Biochemist: What surface does the binder cover on YjhB, the NUDIX-family ADP-ribose pyrophosphatase from Kitasatospora?

Structural biologist: A patch of strands and their flanking loops and helices, bound mainly through the nanobody's CDR3. All structures and outcomes here are computed, with no experimental confirmation.

Biochemist: The target sequence is MHPNPLMPNPPARRVGGVVIAFNEAGDVLMVDPNYKDGWILPGGSAEKDEAPNEAAARHLLIETGLVLDLWELVAVDYAPVGEYPEGLNFVFNGGILKARQVDRIKTGEHLNGHRFVPMTELHEYAQPYQRQRIGQAWEARRDGKGLPLLIKGEPVG

The starting nanobody is QVQLQESGGGLVQAGGSLRLSCAASGSTFSKSALGWYRQAPGKQRELLASISHRGGTKYADSVKDRFTISRDNAKNTVYLQINSLKPEDTAVYYCNSIFADEGNFKEEYWGQGTQVTVSS

Computed backbone of the complex, before any changes:
């Protein structure tokens, strides 16, 4: 680390990366973790010197065995300070998975399973912030409205 | 940051028992999932048991009738009771903690490990 002498301890921000990927039916890939309630997008925190898309890819591989080229950002979701420090989650488009890729998914050790969830059924699986994150990111991309900034899944505009 | 410290390992005769403990720092323990792993020399790290933030447990088939995971949220401690020990249980045992807040920041922490050696 090379701190700026005029600002030696700048405010830190946590960084994470998550993936929205679909099967050919248009259902979204979700995982069921043993460390929180509800189904979530694959992904997690970035490590030191790790870009958000690299973090998303690493967690996706660990959690599902999938290797995807994650270059398209579809949302940024700001988590304000609460019990834990504030941070930014970067949401990447994982594309449409071919049947062969779906058949080879292997759920990671910290997960009870995976599922492709129809967009209309997200409320049965995901907490509100996850449901809003997925819906807002995909609606904005579909409608050509640019890259949405979210706060715990809620659009700012 | 969470720090994890295992204890309770050592040398034990086959057929014996040990209770491993893992003390955690920080305020996230009650909201975290905990796990116990082991790694023998030259082998990959193996998940033995996990306990969810709500207390649900899962075990590897190789140990499910001999090992018991439990947690004490008041003491920020997760335990692994390991019974009917066999020489093949000799390994370094690690505890693991996973937490994710509403921001979907998954944070995973590992202890330094405690050696368990089972002699015949």
């Amino acid at each position: 680390m090379h701190p700026n002498p005029l600002m030696p301890n700048p405010p830190a921000r946590r960084v994470g990366g998550v993936v929205i990927a679909f099967n050919e039916a248009g259902d979204v890939l979700m995982v069921d973790p043993n460390y929180k309630d509800g189904w979530i997008l694959p992904g997690g925190s970035a490590e030191k010197d790790e870009a958000p898309n690299e973090a998303a890819a690493r967690h996706l591989l660990i959690e599902t065995g999938l290797v995807l080229d994650l270059w398209e950002l579809v949302a940024v979701d700001y988590a304000p300070v609460g019990e834990y420090p504030e941070g930014l989650n970067f949401v990447f488009n994982g594309g449409i998975l071919k049947a062969r890729q779906v058949d080879r998914i292997k759920t990671g050790e910290h997960l009870n399973g995976h599922r492709f969830v129809p967009m209309t059924e997200l409320h049965e699986y995901a907490q509100p912030y996850q449901r809003q994150r997925i819906g807002q990111a995909w609606e904005a991309r579909r409608d050509g409205k640019g890259l949405p900034l979210l706060i715990k899944g809620e659009p700012v505009g | 940051q969470v720090q994890l410290q295992e204890s309770g390992g050592g040398l034990v005769q086959a057929g014996g028992s040990l209770r491993l403990s893992c003390a955690a720092s920080g305020s996230t323990f009650s909201k975290s999932a905990l796990g116990w792993y082991r790694q023998a020399p030259g082998k990959q790290r193996e998940l033995l048991a996990s306990i969810s933030h709500r207390g649900g447990t899962k075990y590897a088939d190789s140990v499910k009738d001999r090992f018991t995971i439990s947690r004490d949220n008041a003491k920020n401690t997760v335990y692994l009771q390991i019974n009917s020990l066999k020489p093949e249980d000799t390994a370094v045992y690690y505890c693991n903690s996973i937490f994710a807040d509403e921001g979907n920041f998954k944070e995973e922490y590992w202890g330094q490990g405690t050696q368990v050696t089972v002699s015949s």

Numbering is sequential along each chain, rather than by an antibody scheme. What about His53→Val/Gly103→Gln/Phe105→Ile?

Structural biologist: Binder His53 contacts target Tyr35, Lys36 and Asp37, and Gly103's backbone bonds to target Asn89. Phe105 lies in a pocket lined by target Arg14, Val15, Gly16, Gly87, Leu88 and Asn89. The candidate ranks worse than its parent, the best design so far. Gln103 reaches target Arg133, but Val53 loses Asp37 and Ile105 fills less of the pocket, either of which could matter.

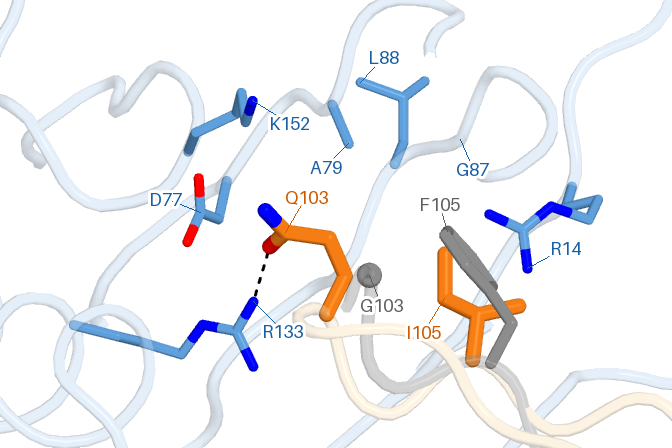
Phe105→Ile and Gly103→Gln near target Arg14, Gly87 and Arg133, with old side chains gray, new ones orange and target residues blue. These views use one predicted model apiece and draw its polar contacts as dashes; the discussion ignores those that don't recur across predictions.

Biochemist: And Arg54→His/Phe105→His?

Structural biologist: Binder Arg54 forms a salt bridge with target Asp37, while Phe105 occupies its pocket. This ranks worse. His54 makes no lasting contact, and His105 only hydrogen-bonds to target Arg14, suggesting that a polar ring replaces phenylalanine poorly.

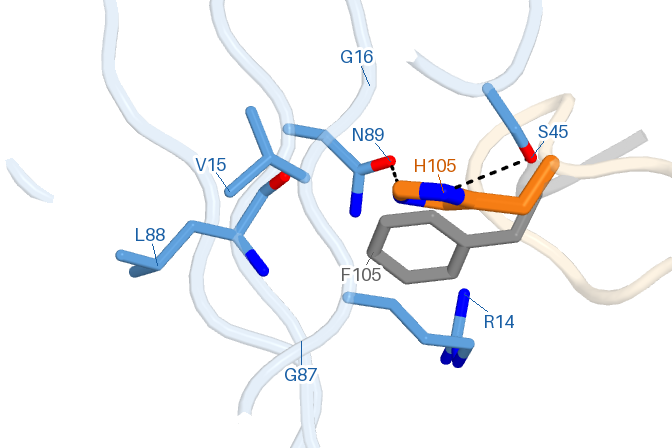
Phe105→His beside target Arg14, Val15 and Gly87.

Biochemist: What happens with Arg54→Ser/Phe99→Leu/Glu107→Pro?

Structural biologist: In the binder, Arg54 pairs with target Asp37, Phe99 rests against target Tyr84, and Glu107 grazes target Arg14 and Ser45. The result ranks far worse, with no reliable placement. A lost charge pair or a proline-constrained loop could be responsible.

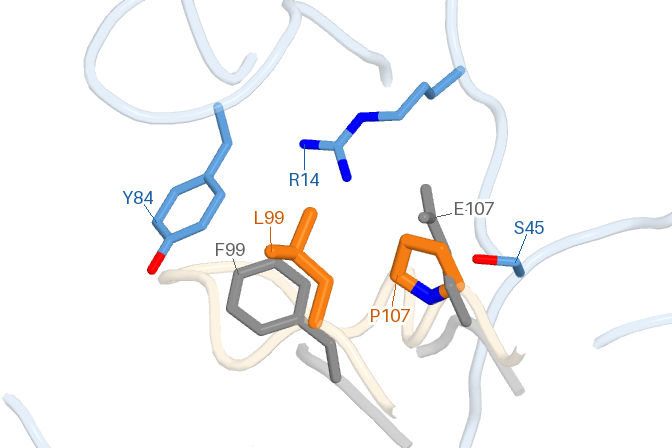
Phe99→Leu and Glu107→Pro with target Arg14, Ser45 and Tyr84.

Biochemist: How does Asn104→Asp/Phe105→Leu fare?

Structural biologist: Binder Asn104 hydrogen-bonds to target Gln130, next to Phe105 in the pocket. The candidate ranks better and becomes the parent. Asp104 keeps Gln130, adds a hydrogen bond to target Tyr129, and forms salt bridges with target Lys36 and Arg133. Leu105 retains part of the pocket. A carboxylate between positive groups plausibly helps, though neither substitution appears alone.

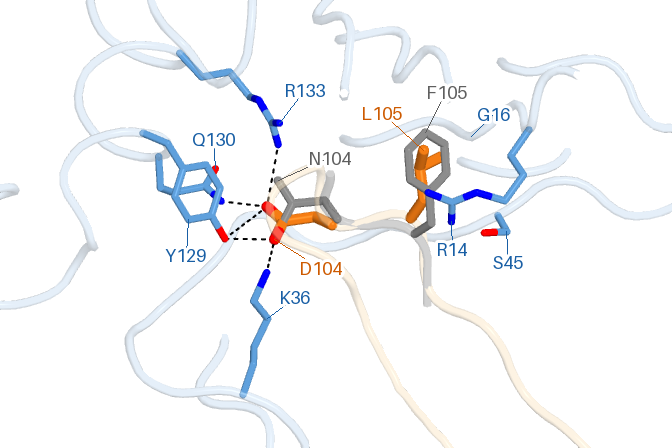
Asn104→Asp and Phe105→Leu with target Arg14, Lys36, Tyr129, Gln130 and Arg133.

Biochemist: And Glu102→Asp/Tyr109→Thr?

Structural biologist: Binder Glu102 pairs with target Lys152, and Tyr109 brushes target Tyr84. It ranks about the same, so the parent stays. Asp102 preserves the salt bridge, and Thr109 has no steady partner, apparently giving up little.

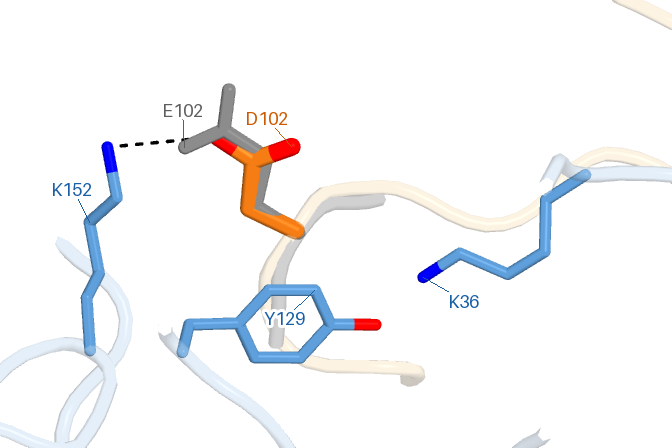
Glu102→Asp near target Lys36, Tyr129 and Lys152.

Biochemist: What about Phe99→Tyr/Leu105→Val?

Structural biologist: Binder Phe99 meets target Tyr84, while Leu105 touches target Arg14, Val15, Gly87 and Asn89. This pair ranks far worse. Tyr99 adds a hydrogen bond to target Glu83, but Val105 reaches only Arg14, probably being too short for the pocket.

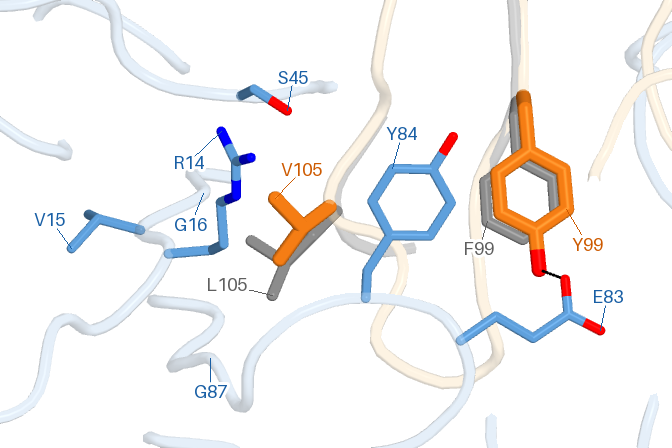
Leu105→Val and Phe99→Tyr with target Arg14, Glu83 and Tyr84.

Biochemist: And Ser52→Gly/Leu105→Phe?

Structural biologist: Binder Ser52 sits against target Asn34, and Leu105 partly fills the pocket. Ranking better, this becomes the parent, with Asp104 retained. Gly52 hardly meets Asn34, while Phe105 recovers target Gly16 and Leu88 and reaches Ala79. Fuller packing is a likely reason, although glycine may contribute.

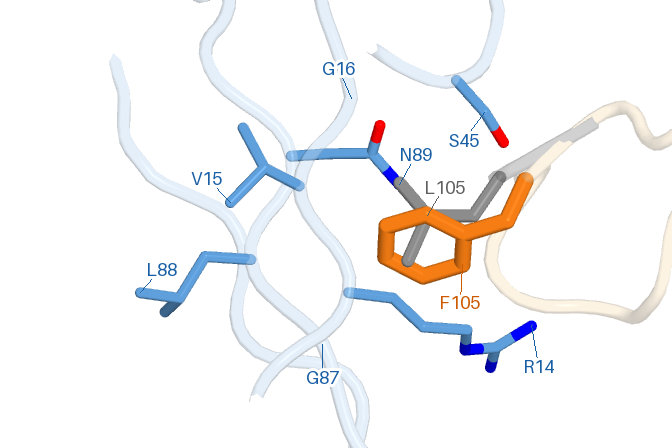
Leu105→Phe among target Arg14, Gly16, Leu88 and Asn89.

Biochemist: How about Lys31→Leu/Gly35→Leu/Glu102→Pro?

Structural biologist: Binder Lys31 bonds to target Glu83 and Tyr84, Gly35 skims target His110, and Glu102 pairs with target Lys152. The candidate ranks better, and all three substitutions carry forward. Leu31 has no stable contact, Leu35 nestles against target Glu109 and His110, and Pro102 meets Tyr84. Binder Gly103's backbone now bonds to target Lys36 and Tyr129, while Asp104 loses its Lys36 bridge. Added packing and a stiffer loop may outweigh the lost salt bridges.

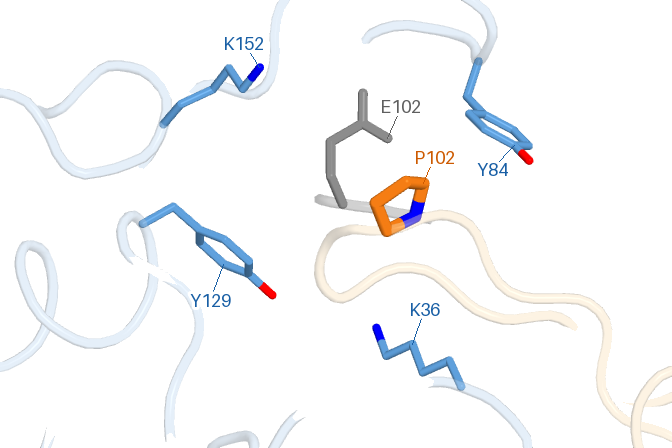
Glu102→Pro with target Lys36, Tyr84, Tyr129 and Lys152.

Biochemist: What comes of Gly103→Ile/Phe105→Val/Lys106→Phe?

Structural biologist: Binder Gly103 makes those backbone bonds, Phe105 fills the pocket, and Lys106 bonds to target Tyr35, Gly43, Ser45 and Glu63. It ranks far worse, and its position is uncertain. Phenylalanine cannot reproduce lysine's charge pairing, and the other substitutions may crowd the turn and underfill the pocket.

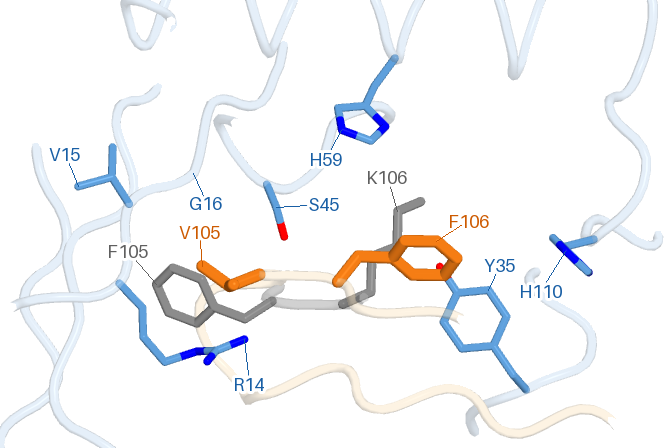
Phe105→Val and Lys106→Phe with target Arg14, Tyr35 and Ser45.

Biochemist: And Ala33→Ser/Asn96→Tyr/Ala100→Ile?

Structural biologist: Both binder alanines touch target Tyr35, Ala33 also touches target Asn34, and Asn96 hydrogen-bonds to target His110. This ranks far worse, without a dependable pose. The bulkier replacements may not fit.

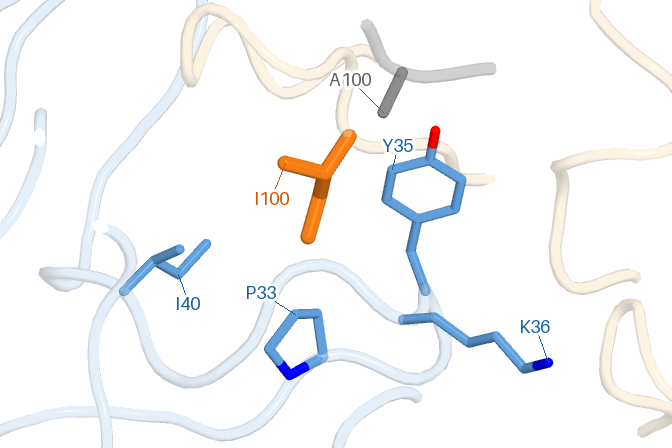
Ala100→Ile near target Tyr35, Lys36 and Ile40.

Biochemist: What of His53→Thr/Phe105→Asn?

Structural biologist: Binder His53 lies along target Asn34 through Asp37, and Phe105 is in the pocket. The candidate ranks far worse and cannot be placed reliably. Smaller polar residues probably sacrifice packing at both sites.

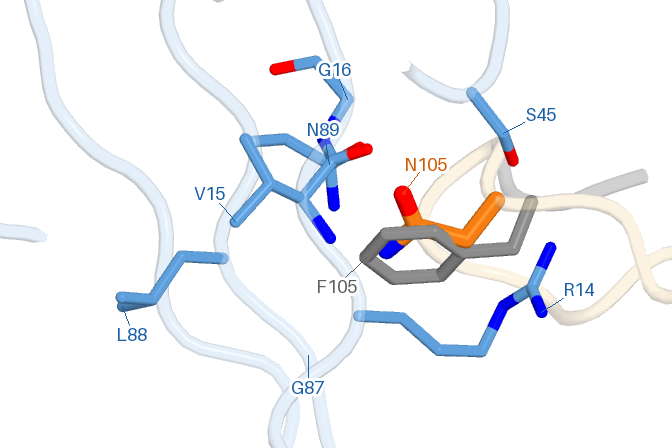
Phe105→Asn beside target Arg14, Gly87 and Asn89.

Biochemist: And Ser32→Gly/Phe99→Leu?

Structural biologist: Binder Ser32 grazes target Tyr35, and Phe99 has no persistent contact in this parent. It ranks worse. Gly32 remains marginal and Leu99 meets target Tyr84, but binder Ala100 loses Tyr35, as does Lys106's hydrogen bond. The loops may have shifted unfavorably.

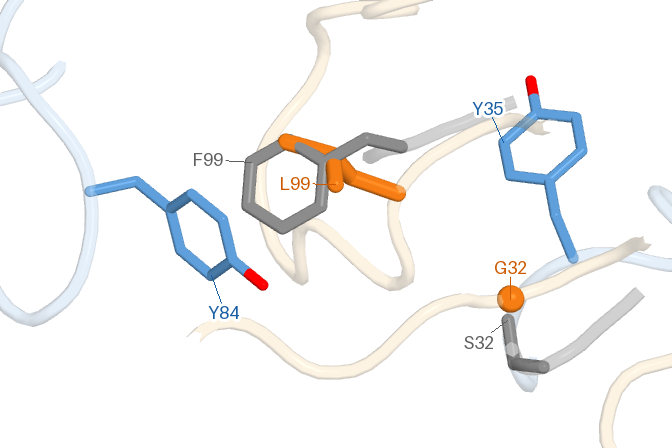
Phe99→Leu and Ser32→Gly with target Tyr35 and Tyr84.

Biochemist: How does Arg54→Gly/Phe105→Arg do?

Structural biologist: The binder's Arg54 pairs with target Asp37, and its Phe105 lies against target Arg14. This ranks far worse, leaving the arrangement unresolved. Losing the bridge and putting a positive charge beside Arg14 could both hurt.

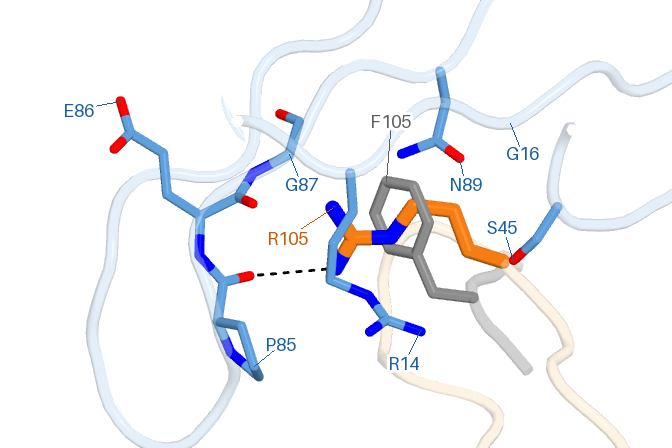
Phe105→Arg near target Arg14, Glu86 and Asn89.

Biochemist: And Ser32→Phe/Ile98→His/Gly103→Glu?

Structural biologist: Binder Ser32 brushes target Tyr35, Ile98 contacts Tyr35 and target His110, and Gly103 bonds to target Lys36 and Tyr129. The combination ranks far worse, with no trustworthy pose. Crowding or lost hydrophobic contact might explain it.

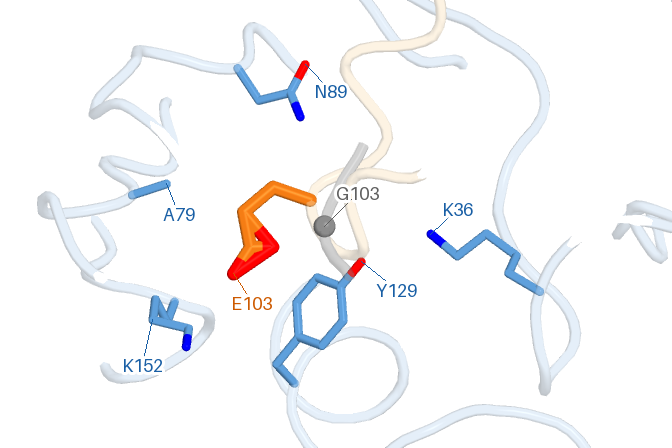
Gly103→Glu among target Lys36, Asn89 and Tyr129.

Biochemist: What about Gly52→Ile/Phe99→Tyr?

Structural biologist: Binder Gly52 scarcely touches target Asn34, and Phe99 lacks a steady partner. The candidate ranks far worse. Ile52 meets target Tyr35 and Tyr99 meets target Tyr84, but binder Leu35 loses target Glu109 and His110. The added bulk may displace the binder.

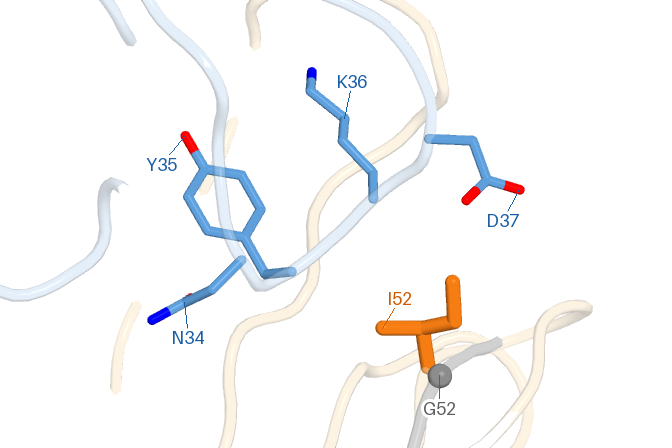
Gly52→Ile near target Asn34 and Tyr35, with the old binder laid onto the new pose.

Biochemist: And Phe105→Met/Glu108→Gly?

Structural biologist: Binder Phe105 holds the pocket, while Glu108 lightly touches target His110. This ranks far worse. Met105 still enters but misses target Leu88 and Asn89, Gly108 has no lasting contact, and binder Gly103 trades its Lys36 and Tyr129 bonds for Asn89. A looser loop is possible, but these contacts do not fully explain so large a drop.

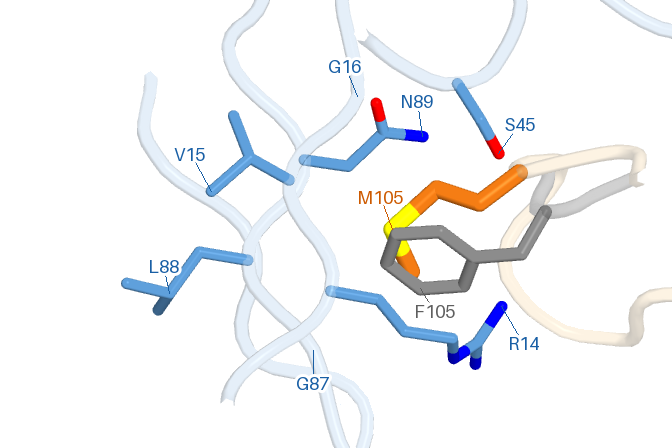
Phe105→Met with target Arg14, Val15, Gly16 and Gly87.

Biochemist: Which design is best overall?

Structural biologist: The one carrying Lys31→Leu/Gly35→Leu/Ser52→Gly/Glu102→Pro/Asn104→Asp. It ranks far better than the start, with a confidently predicted interface. Its sequence is QVQLQESGGGLVQAGGSLRLSCAASGSTFSLSALLWYRQAPGKQRELLASIGHRGGTKYADSVKDRFTISRDNAKNTVYLQINSLKPEDTAVYYCNSIFADPGDFKEEYWGQGTQVTVSS

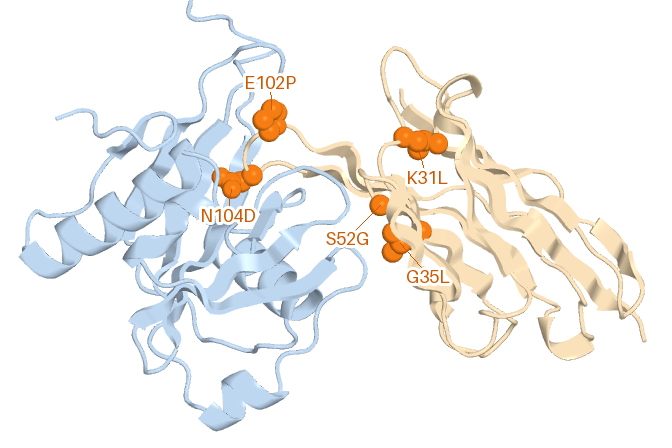
The whole final complex, with the target pale blue, the binder pale orange and side chains differing from the start as orange spheres.

Biochemist: So what does this target want from a binder?

Structural biologist: The predictions favor Phe105 in the pocket by target Arg14, Asp104 facing target Tyr129, Gln130 and Arg133, and Pro102 and Gly103 leading into them. Binder Asp101, Lys106 and Arg54 supply charges complementary to target Arg14, Glu63 and Asp37, respectively. Binder Ala33, His53, Ile98 and Ala100 fit around target Tyr35, while Leu35 covers target Glu109 and His110.

They disfavor short, polar or charged residues at binder position 105, and methionine fares poorly there too, although leucine is tolerated. They also argue against bulk at 52, 100 or 103, and against losing the positive charges at 54 and 106. Because substitutions always come in groups, each preference remains an inference.